Interviewer: A tryptophan sits in one loop of this site, on the DNA repair protein MmcB-related protein from Alphaproteobacteria. We are pairing that target with a 63-residue minibinder.

The target sequence is: MTNDFCPVPVPVAARITAGVCRYFGALNWATLTEFRLANHRRADVCALDPKGRIVIVEVKSGPADFRSDGKWQDYAPYCDGFAFAVAPEFPLALLPEDVGVLVTDGWETRLLRPWTDTPLHPSRRKAVTLSFARVAAQRLGAV

The starting binder is: QKLKIKDAYLLVTDKKGNQIYIHLILINGKLKKVDVKEKSNFTPEQIIEAIKQFIKEYPEYVQ

This is the structural model for those sequences.
């Protein structure tokens, strides 16, 4: 029997990422995953709205994931807002109190706690926006 | 007897590269709900066959 399909399981982190991108897409923000910053970190999701606001979202699939990755503060200089994205079963008490929180099952996403808006300097905004545009064009052209 | 509820999320790709996301809910190892989250080009018959194939190939997700 010839297999006409390739069904594969979706890991928790990929499911959360899809929910984040769907959430921002519904708000007319553009998203890129695995977005490289000038400090050599890769943001799980970078979202850009029509007015040039930039939000970085880090996906946390479980408590061990959060405890092993304590460098989320490295993203603050590159965004107007920062949020964690977690599944509904994630223990929320582990998250810092002053960042945004998205809760998602991959399809339905809620903004549980809004991020603090800390506007980027205009030169940094220009640089991040240019990088976003170039990465998006390169990924599209590499088909 | 305890109720064991599992969620399984799968991505199905056909030979042409068409994709569909499916959410399965299993209770005590039995499929109780199938939720297709996006409009797709897949027929109901294709979805059922893909789920059967998934369960056969990834039995750990059913119990």
């Amino acid at each position: 029997m010839t297999n006409d399909f390739c069904p594969v399981p979706v890991p928790v982190a990929a499911r959360i990422t899809a929910g984040v991108c769907r959430y921002f897409g519904a708000l007319n923000w553009a998203t890129l995953t695995e977005f490289r910053l000038a400090n050599h970190r890769r943001a799980d999701v970078c979202a850009l709205d029509p007015k040039g606001r930039i939000v970085i979202v880090e996906v946390k699939s479980g408590p061990a994931d959060f405890r092993s990755d304590g460098k989320w503060q490295d993203y603050a200089p590159y965004c107007d807002g920062f949020a964690f994205a977690v599944a509904p079963e994630f223990p929320l008490a582990l998250l810092p109190e002053d960042v945004g929180v998205l809760v998602t099952d991959g399809w339905e996403t809620r903004l549980l706690r809004p991020w603090t808006d800390t506007p980027l300097h205009p030169s940094r905004r220009k640089a991040v926006t240019l990088s976003f545009a170039r990465v998006a064009a390169q990924r599209l052209g590499a088909v | 007897q305890k109720l064991k509820i599992k969620d399984a999320y799968l991505l199905v790709t056909d030979k042409k590269g068409n994709q569909i996301y499916i959410h399965l809910i299993l209770i005590n190892g039995k499929l109780k709900k199938v939720d297709v989250k996006e409009k797709s080009n897949f027929t109901p018959e294709q979805i059922i066959e893909a789920i059967k194939q998934f369960i056969k190939e990834y039995p750990e997700y059913v119990q």

What kind of evidence do we have?

Designer: Every structure and binding effect here is a computational prediction, with no experimental measurement behind it. Each design is compared with the best so far, the working design.

Interviewer: Do Asp14Thr and Tyr58Leu make the binder bind better?

Designer: No, it is predicted to bind worse. They remove a charge from the binder's first strand and a ring from a loop. Neither this design nor the start settles into a reliable pose, so contacts can't explain the drop.

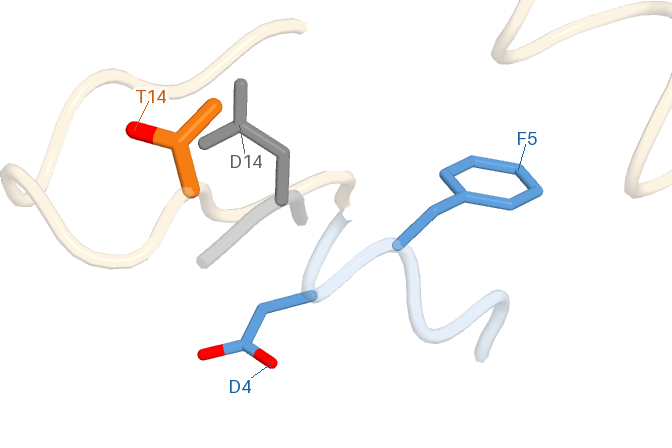
Asp14Thr near target Asp4 and Phe5, with the old side chain gray, the new one orange and target residues blue. Here and below, any dashes link polar atoms that lie close in one sampled model; the text follows the consensus of the predictions, so the two can differ.

Interviewer: How does binding shift, if at all, with Leu10Ile and Glu49Ile?

Designer: Predicted binding hardly shifts. With isoleucine in the first strand and the helix, the binder's placement is still uncertain, and the start remains the working design.

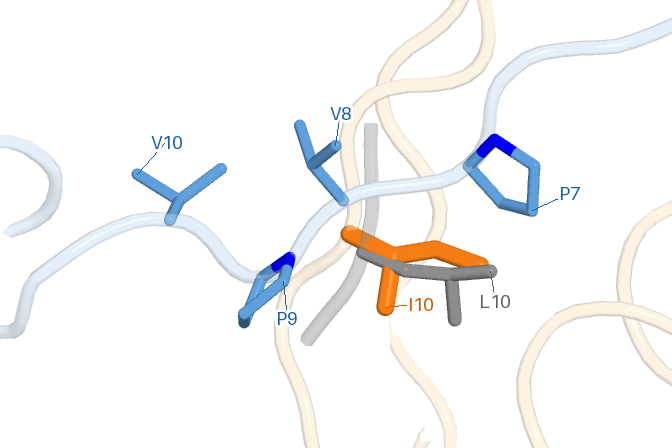
Leu10Ile with target Pro7, Val8, Pro9 and Val10.

Interviewer: Is the Tyr9Gln, Leu10Met and Ala50Leu version a better binder?

Designer: No, it is modelled as a poorer one. The first strand loses a ring and the helix gains bulk, but there is still no dependable pose to interpret.

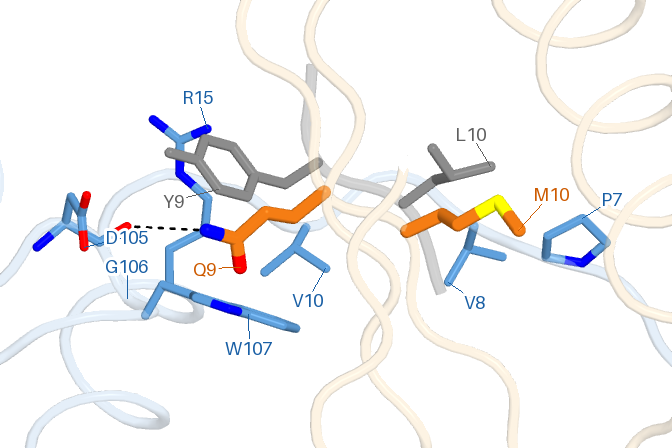
Tyr9Gln and Leu10Met near target Val8, Val10, Arg15 and Trp107.

Interviewer: Do Leu11Ile and His23Lys improve binding?

Designer: Yes, predicted binding goes up, and a defined pose appears. Ile11, in the first strand, makes a backbone hydrogen bond with target Val8 and rests against target Val10. Lys23, in the second strand, forms a salt bridge with target Asp105 and lies against target Trp107. Isoleucine's branching favors strands, and lysine offers a long chain with a positive tip, so either could help. This becomes the working design.

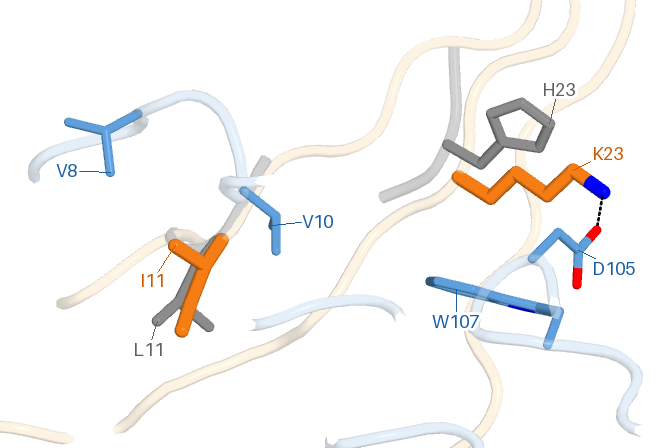
Leu11Ile and His23Lys with target Val8, Val10, Asp105 and Trp107.

Interviewer: Which way does binding move with Tyr9Lys and Tyr21His?

Designer: Sharply downward in the prediction, with no reliable pose. Both binder tyrosines cover target Val10 and Trp107, and Tyr9 also meets target Arg15 and hydrogen-bonds to the Val10 backbone. Lysine and histidine probably cover that largely nonpolar patch less well.

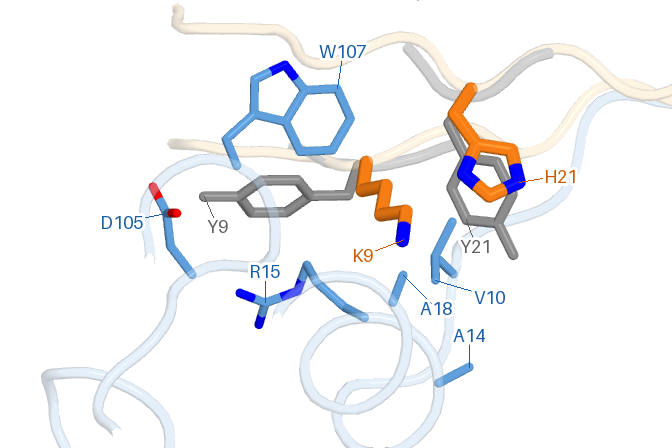
Tyr9Lys and Tyr21His laid onto the earlier pose, near target Val10, Arg15 and Trp107.

Interviewer: Does the Val12Met, Ala50Met and Tyr58Met version beat the working design?

Designer: No, it is computed to be poorer, and its placement is uncertain. Binder Val12 and Ala50 sit against target Phe5, Val12 also meets target Pro7, and binder Tyr58 covers target Val8 and Pro9. Long, flexible methionines may fit badly where compact side chains and a ring sit.

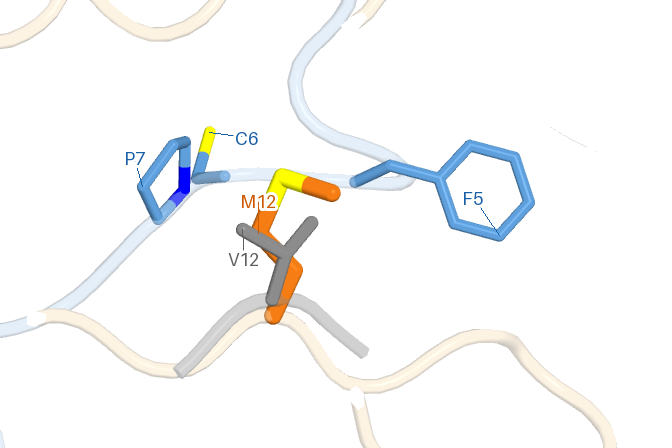
Val12Met with target Phe5, Cys6 and Pro7.

Interviewer: Do Leu10Lys and Ile22Lys strengthen binding?

Designer: No, predicted binding is far worse, with no settled pose. Binder Leu10 only grazes target Pro7 through Val10, and Ile22 only brushes target Trp107. Such light contacts explain little; the charges may instead disturb the binder's own packing.

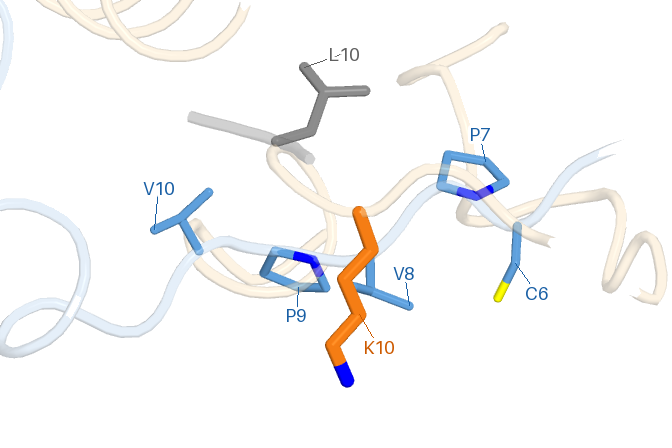
Leu10Lys laid onto the earlier pose, beside target Cys6 through Val10.

Interviewer: What happens with Ile11Leu, Lys23His and Glu38Ile?

Designer: Modelled binding falls steeply, and the pose is lost. Binder Glu38, in a loop, has no lasting target contact here. The other two mutations restore the starting residues, giving up the branched Ile11 and the salt bridge to target Asp105, which is the likelier cause.

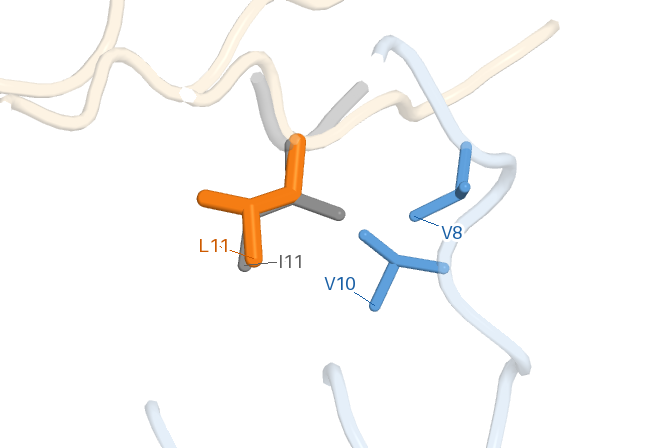
Ile11Leu with target Val8 and Val10.

Interviewer: Is the Lys23Tyr and Tyr58Ser version a better binder?

Designer: No, it is predicted to be much poorer and has no clear pose. Tyrosine cannot supply the positive charge facing target Asp105, and serine offers little surface to target Val8 and Pro9. Either loss could matter.

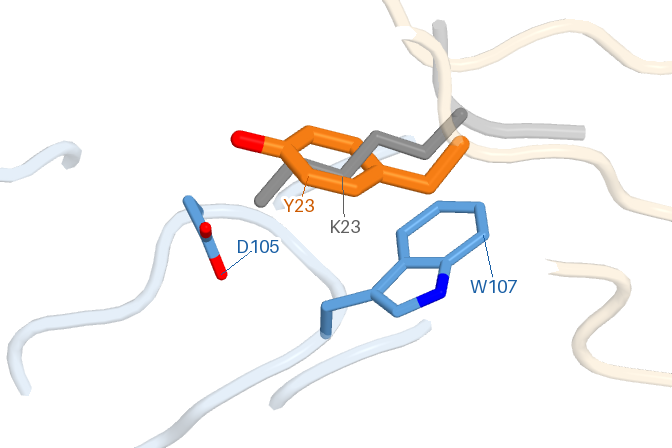
Lys23Tyr laid onto the earlier pose, with target Asp105 and Trp107.

Interviewer: Do Ile11Leu, Asp14Pro and Tyr58Ile help?

Designer: No, computed binding is far worse, and the placement becomes unreliable. Binder Asp14 only skims target Asp4 and Phe5, but proline lacks a backbone hydrogen-bond donor and may distort the strand. Ile11 and the Tyr58 ring go too, so the cause is unresolved.

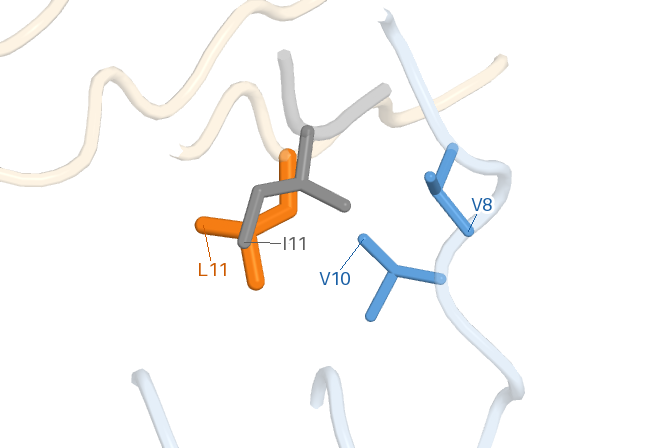
Ile11Leu beside target Val8 and Val10.

Interviewer: How does binding shift with Gln46Ser and Glu49Gly?

Designer: It stays about level in the prediction. Both original helix residues touch target Phe5. Ser46 keeps that contact, Gly49 loses it, and binder Tyr9 gains one with target Asp105. The long side chains seem dispensable here, but the working design stays as it is.

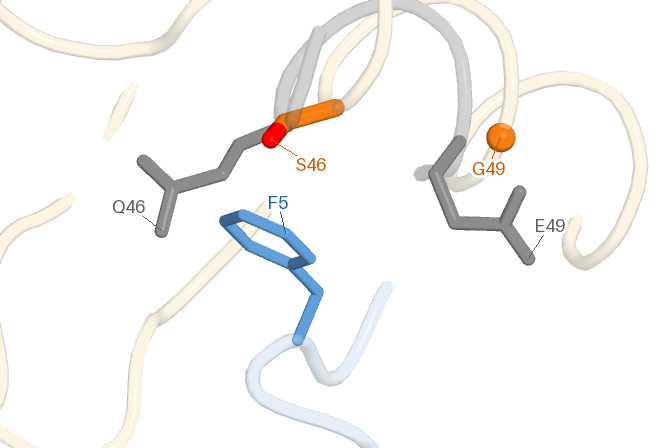
Gln46Ser and Glu49Gly with target Phe5.

Interviewer: Is the Tyr9Val and Thr13Leu version stronger?

Designer: No, it is modelled as far weaker, without a dependable pose. Binder Tyr9 and Thr13 make backbone hydrogen bonds to target Val10 and Cys6. Valine can't match the ring's reach to target Arg15 and Trp107, and leucine favors strands less than threonine does, so both may contribute.

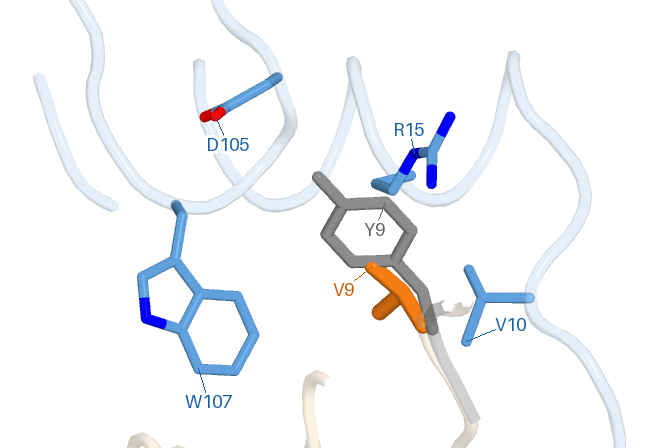
Tyr9Val with target Val10, Arg15, Asp105 and Trp107.

Interviewer: Do Ile22Trp and Tyr61Met make it bind better?

Designer: No, predicted binding drops, and the pose is uncertain. Binder Ile22 scarcely meets target Trp107, while Tyr61, in a loop, rests on target Pro9. A bulky tryptophan might crowd the binder's fold, though the contacts don't settle it.

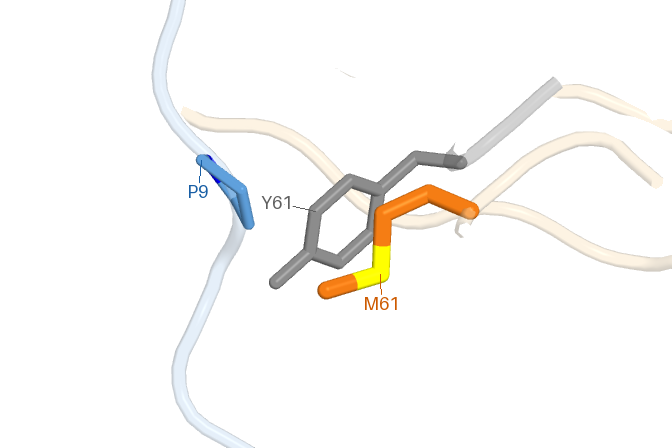
Tyr61Met with target Pro9.

Interviewer: What is the effect of Tyr21Leu, Lys23Met and Tyr58Val?

Designer: A large predicted fall, with no trustworthy pose. Methionine keeps roughly lysine's length but can't form the salt bridge to target Asp105. The binder also loses one ring over target Val10 and Trp107 and another over Val8 and Pro9. Nonpolar character alone apparently isn't enough across this set.

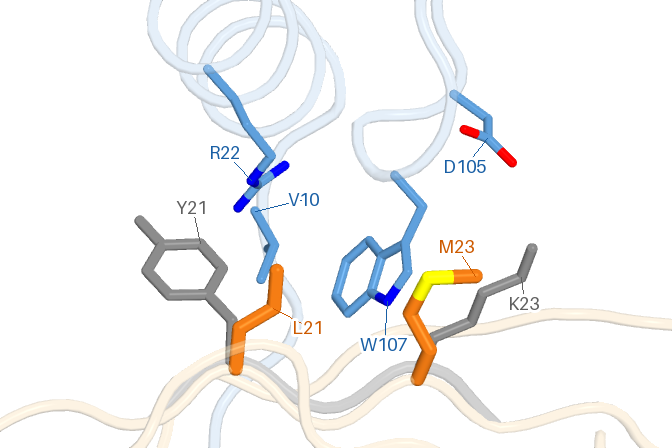
Lys23Met and Tyr21Leu laid onto the earlier pose, near target Val10, Asp105 and Trp107.

Interviewer: Is the Gln53Ile and Tyr58Leu version a better binder?

Designer: No, it is expected to be poorer, and its pose is unclear. Binder Gln53, in the helix, lies against target Pro7, and Tyr58 against target Val8 and Pro9. Branched isoleucine suits helices less well, and leucine lacks a flat face to lay on proline, so either may be responsible.

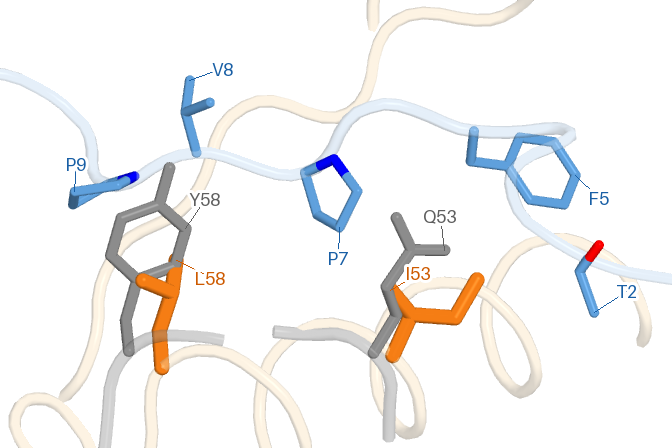
Gln53Ile and Tyr58Leu near target Phe5, Pro7, Val8 and Pro9.

Interviewer: Do Glu49Trp and Tyr58Phe raise binding?

Designer: No, computed binding is far worse, with no firm pose. Phenylalanine keeps the ring that meets target Val8 and Pro9, losing only the hydroxyl. That hydroxyl may matter, or tryptophan may be too large beside target Phe5, where glycine is tolerated.

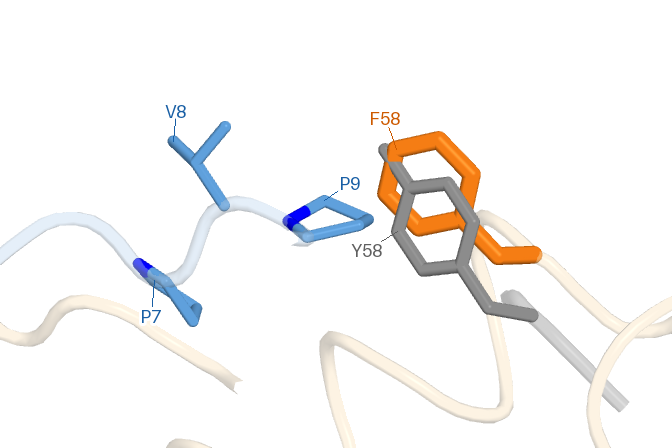
Tyr58Phe with target Pro7, Val8 and Pro9.

Interviewer: How does binding move with Leu10Ser, Lys23Tyr and Tyr58Met?

Designer: Far downward in the model, and the pose dissolves. Again the binder gives up its charge facing target Asp105 and its ring on target Pro9. Serine in place of the lightly touching Leu10 may also weaken the fold.

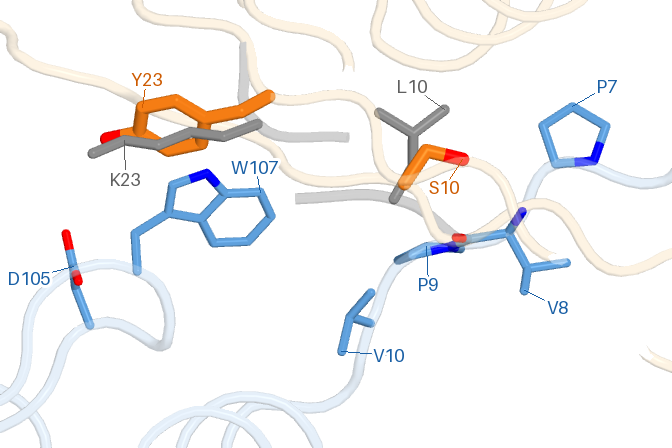
Lys23Tyr and Leu10Ser laid onto the earlier pose, near target Pro7 through Val10, Asp105 and Trp107.

Interviewer: Does the Ile22Leu and Lys37Arg version beat the working design?

Designer: Yes, it is predicted to be a far better binder, and both mutations carry forward. Leu22 brushes target Trp107 just as isoleucine does. In the binder's loop, Arg37 keeps lysine's contact with Trp107, loses its salt bridge to target Glu108, and lies against target Arg22 despite their like charges. That sounds unfavorable, but arginine's flat end can stack on rings and other arginines, which may compensate. Elsewhere, binder Tyr9 gains contact with target Asp105, Asp35 gains a backbone hydrogen bond to target Trp107, and Gln53 hydrogen-bonds to the backbone of target Phe5. The whole interface may be seating better, and neither mutation can take sole credit.

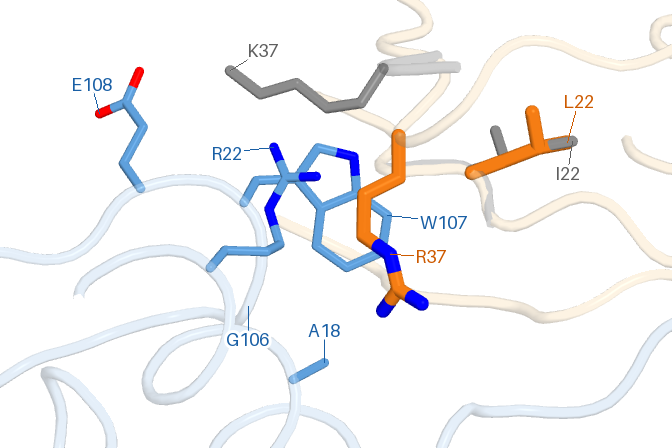
Lys37Arg and Ile22Leu near target Arg22, Trp107 and Glu108.

Interviewer: Do Asp35Leu, Glu49Gln and Tyr61Glu improve binding?

Designer: Yes, predicted binding goes up, and this becomes the working design. Leu35, in the third strand, keeps the backbone hydrogen bond to target Trp107 but no longer presses against it. Gln49 now only grazes target Phe5, and Glu61 still meets target Pro9. These contacts don't explain the gain, though removing an acid near the target's acidic loop might help.

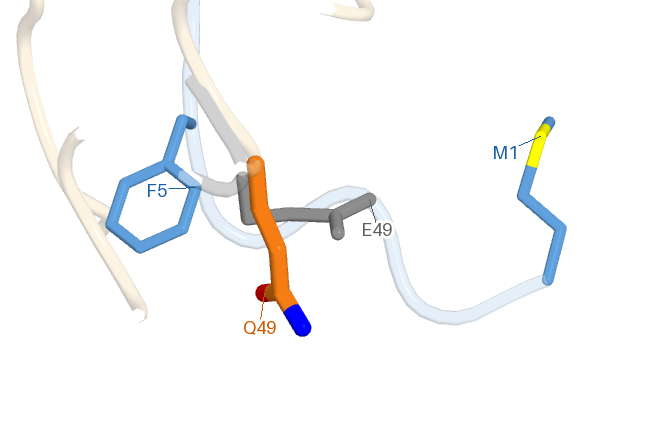
Glu49Gln with target Met1 and Phe5.

Interviewer: Which design is best overall?

Designer: That last one, predicted to bind far better than the start, with a confidently modelled interface. It carries Leu11Ile, Ile22Leu, His23Lys, Asp35Leu, Lys37Arg, Glu49Gln and Tyr61Glu.

Its sequence is: QKLKIKDAYLIVTDKKGNQIYLKLILINGKLKKVLVREKSNFTPEQIIQAIKQFIKEYPEEVQ

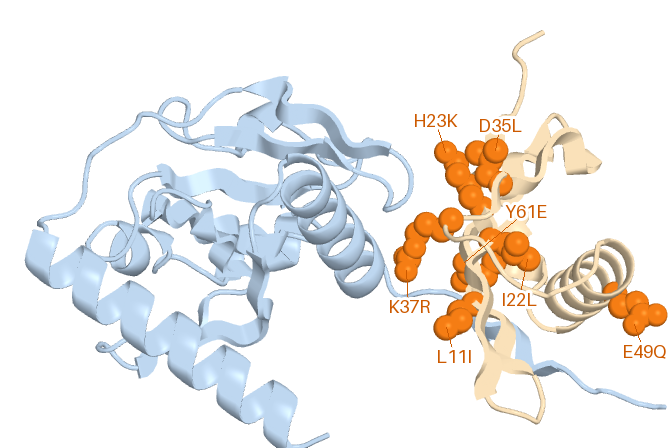
The final complex, with the target pale blue, the binder pale orange and side chains that differ from the start as orange spheres.

Interviewer: What does this target want from a binder?

Designer: The predictions favor a strand that pairs with the target's own, with binder Tyr9, Ile11 and Thr13 bonding to the backbone of target Val10, Val8 and Cys6. Around target Trp107, they favor the rings of binder Tyr9 and Tyr21, alongside Arg37 and a positive Lys23 that reaches target Asp105. Binder Lys15 and Glu38 add salt bridges to target Asp4 and Arg22.

Target Phe5 through Pro9 takes mostly nonpolar cover: compact binder Val12 and Ala50, and the rings of Phe42, Phe54 and Tyr58, with Gln53 adding a hydrogen bond. Binder positions 46, 49 and 61 accept some polar replacements.

The predictions argue against removing the charge at binder position 23, replacing the tyrosines at 9, 21 or 58, putting lysine at 10 and 22, or adding bulk near target Phe5. Every mutation comes paired with others, so these are trends across designs, and no single residue's effect is isolated.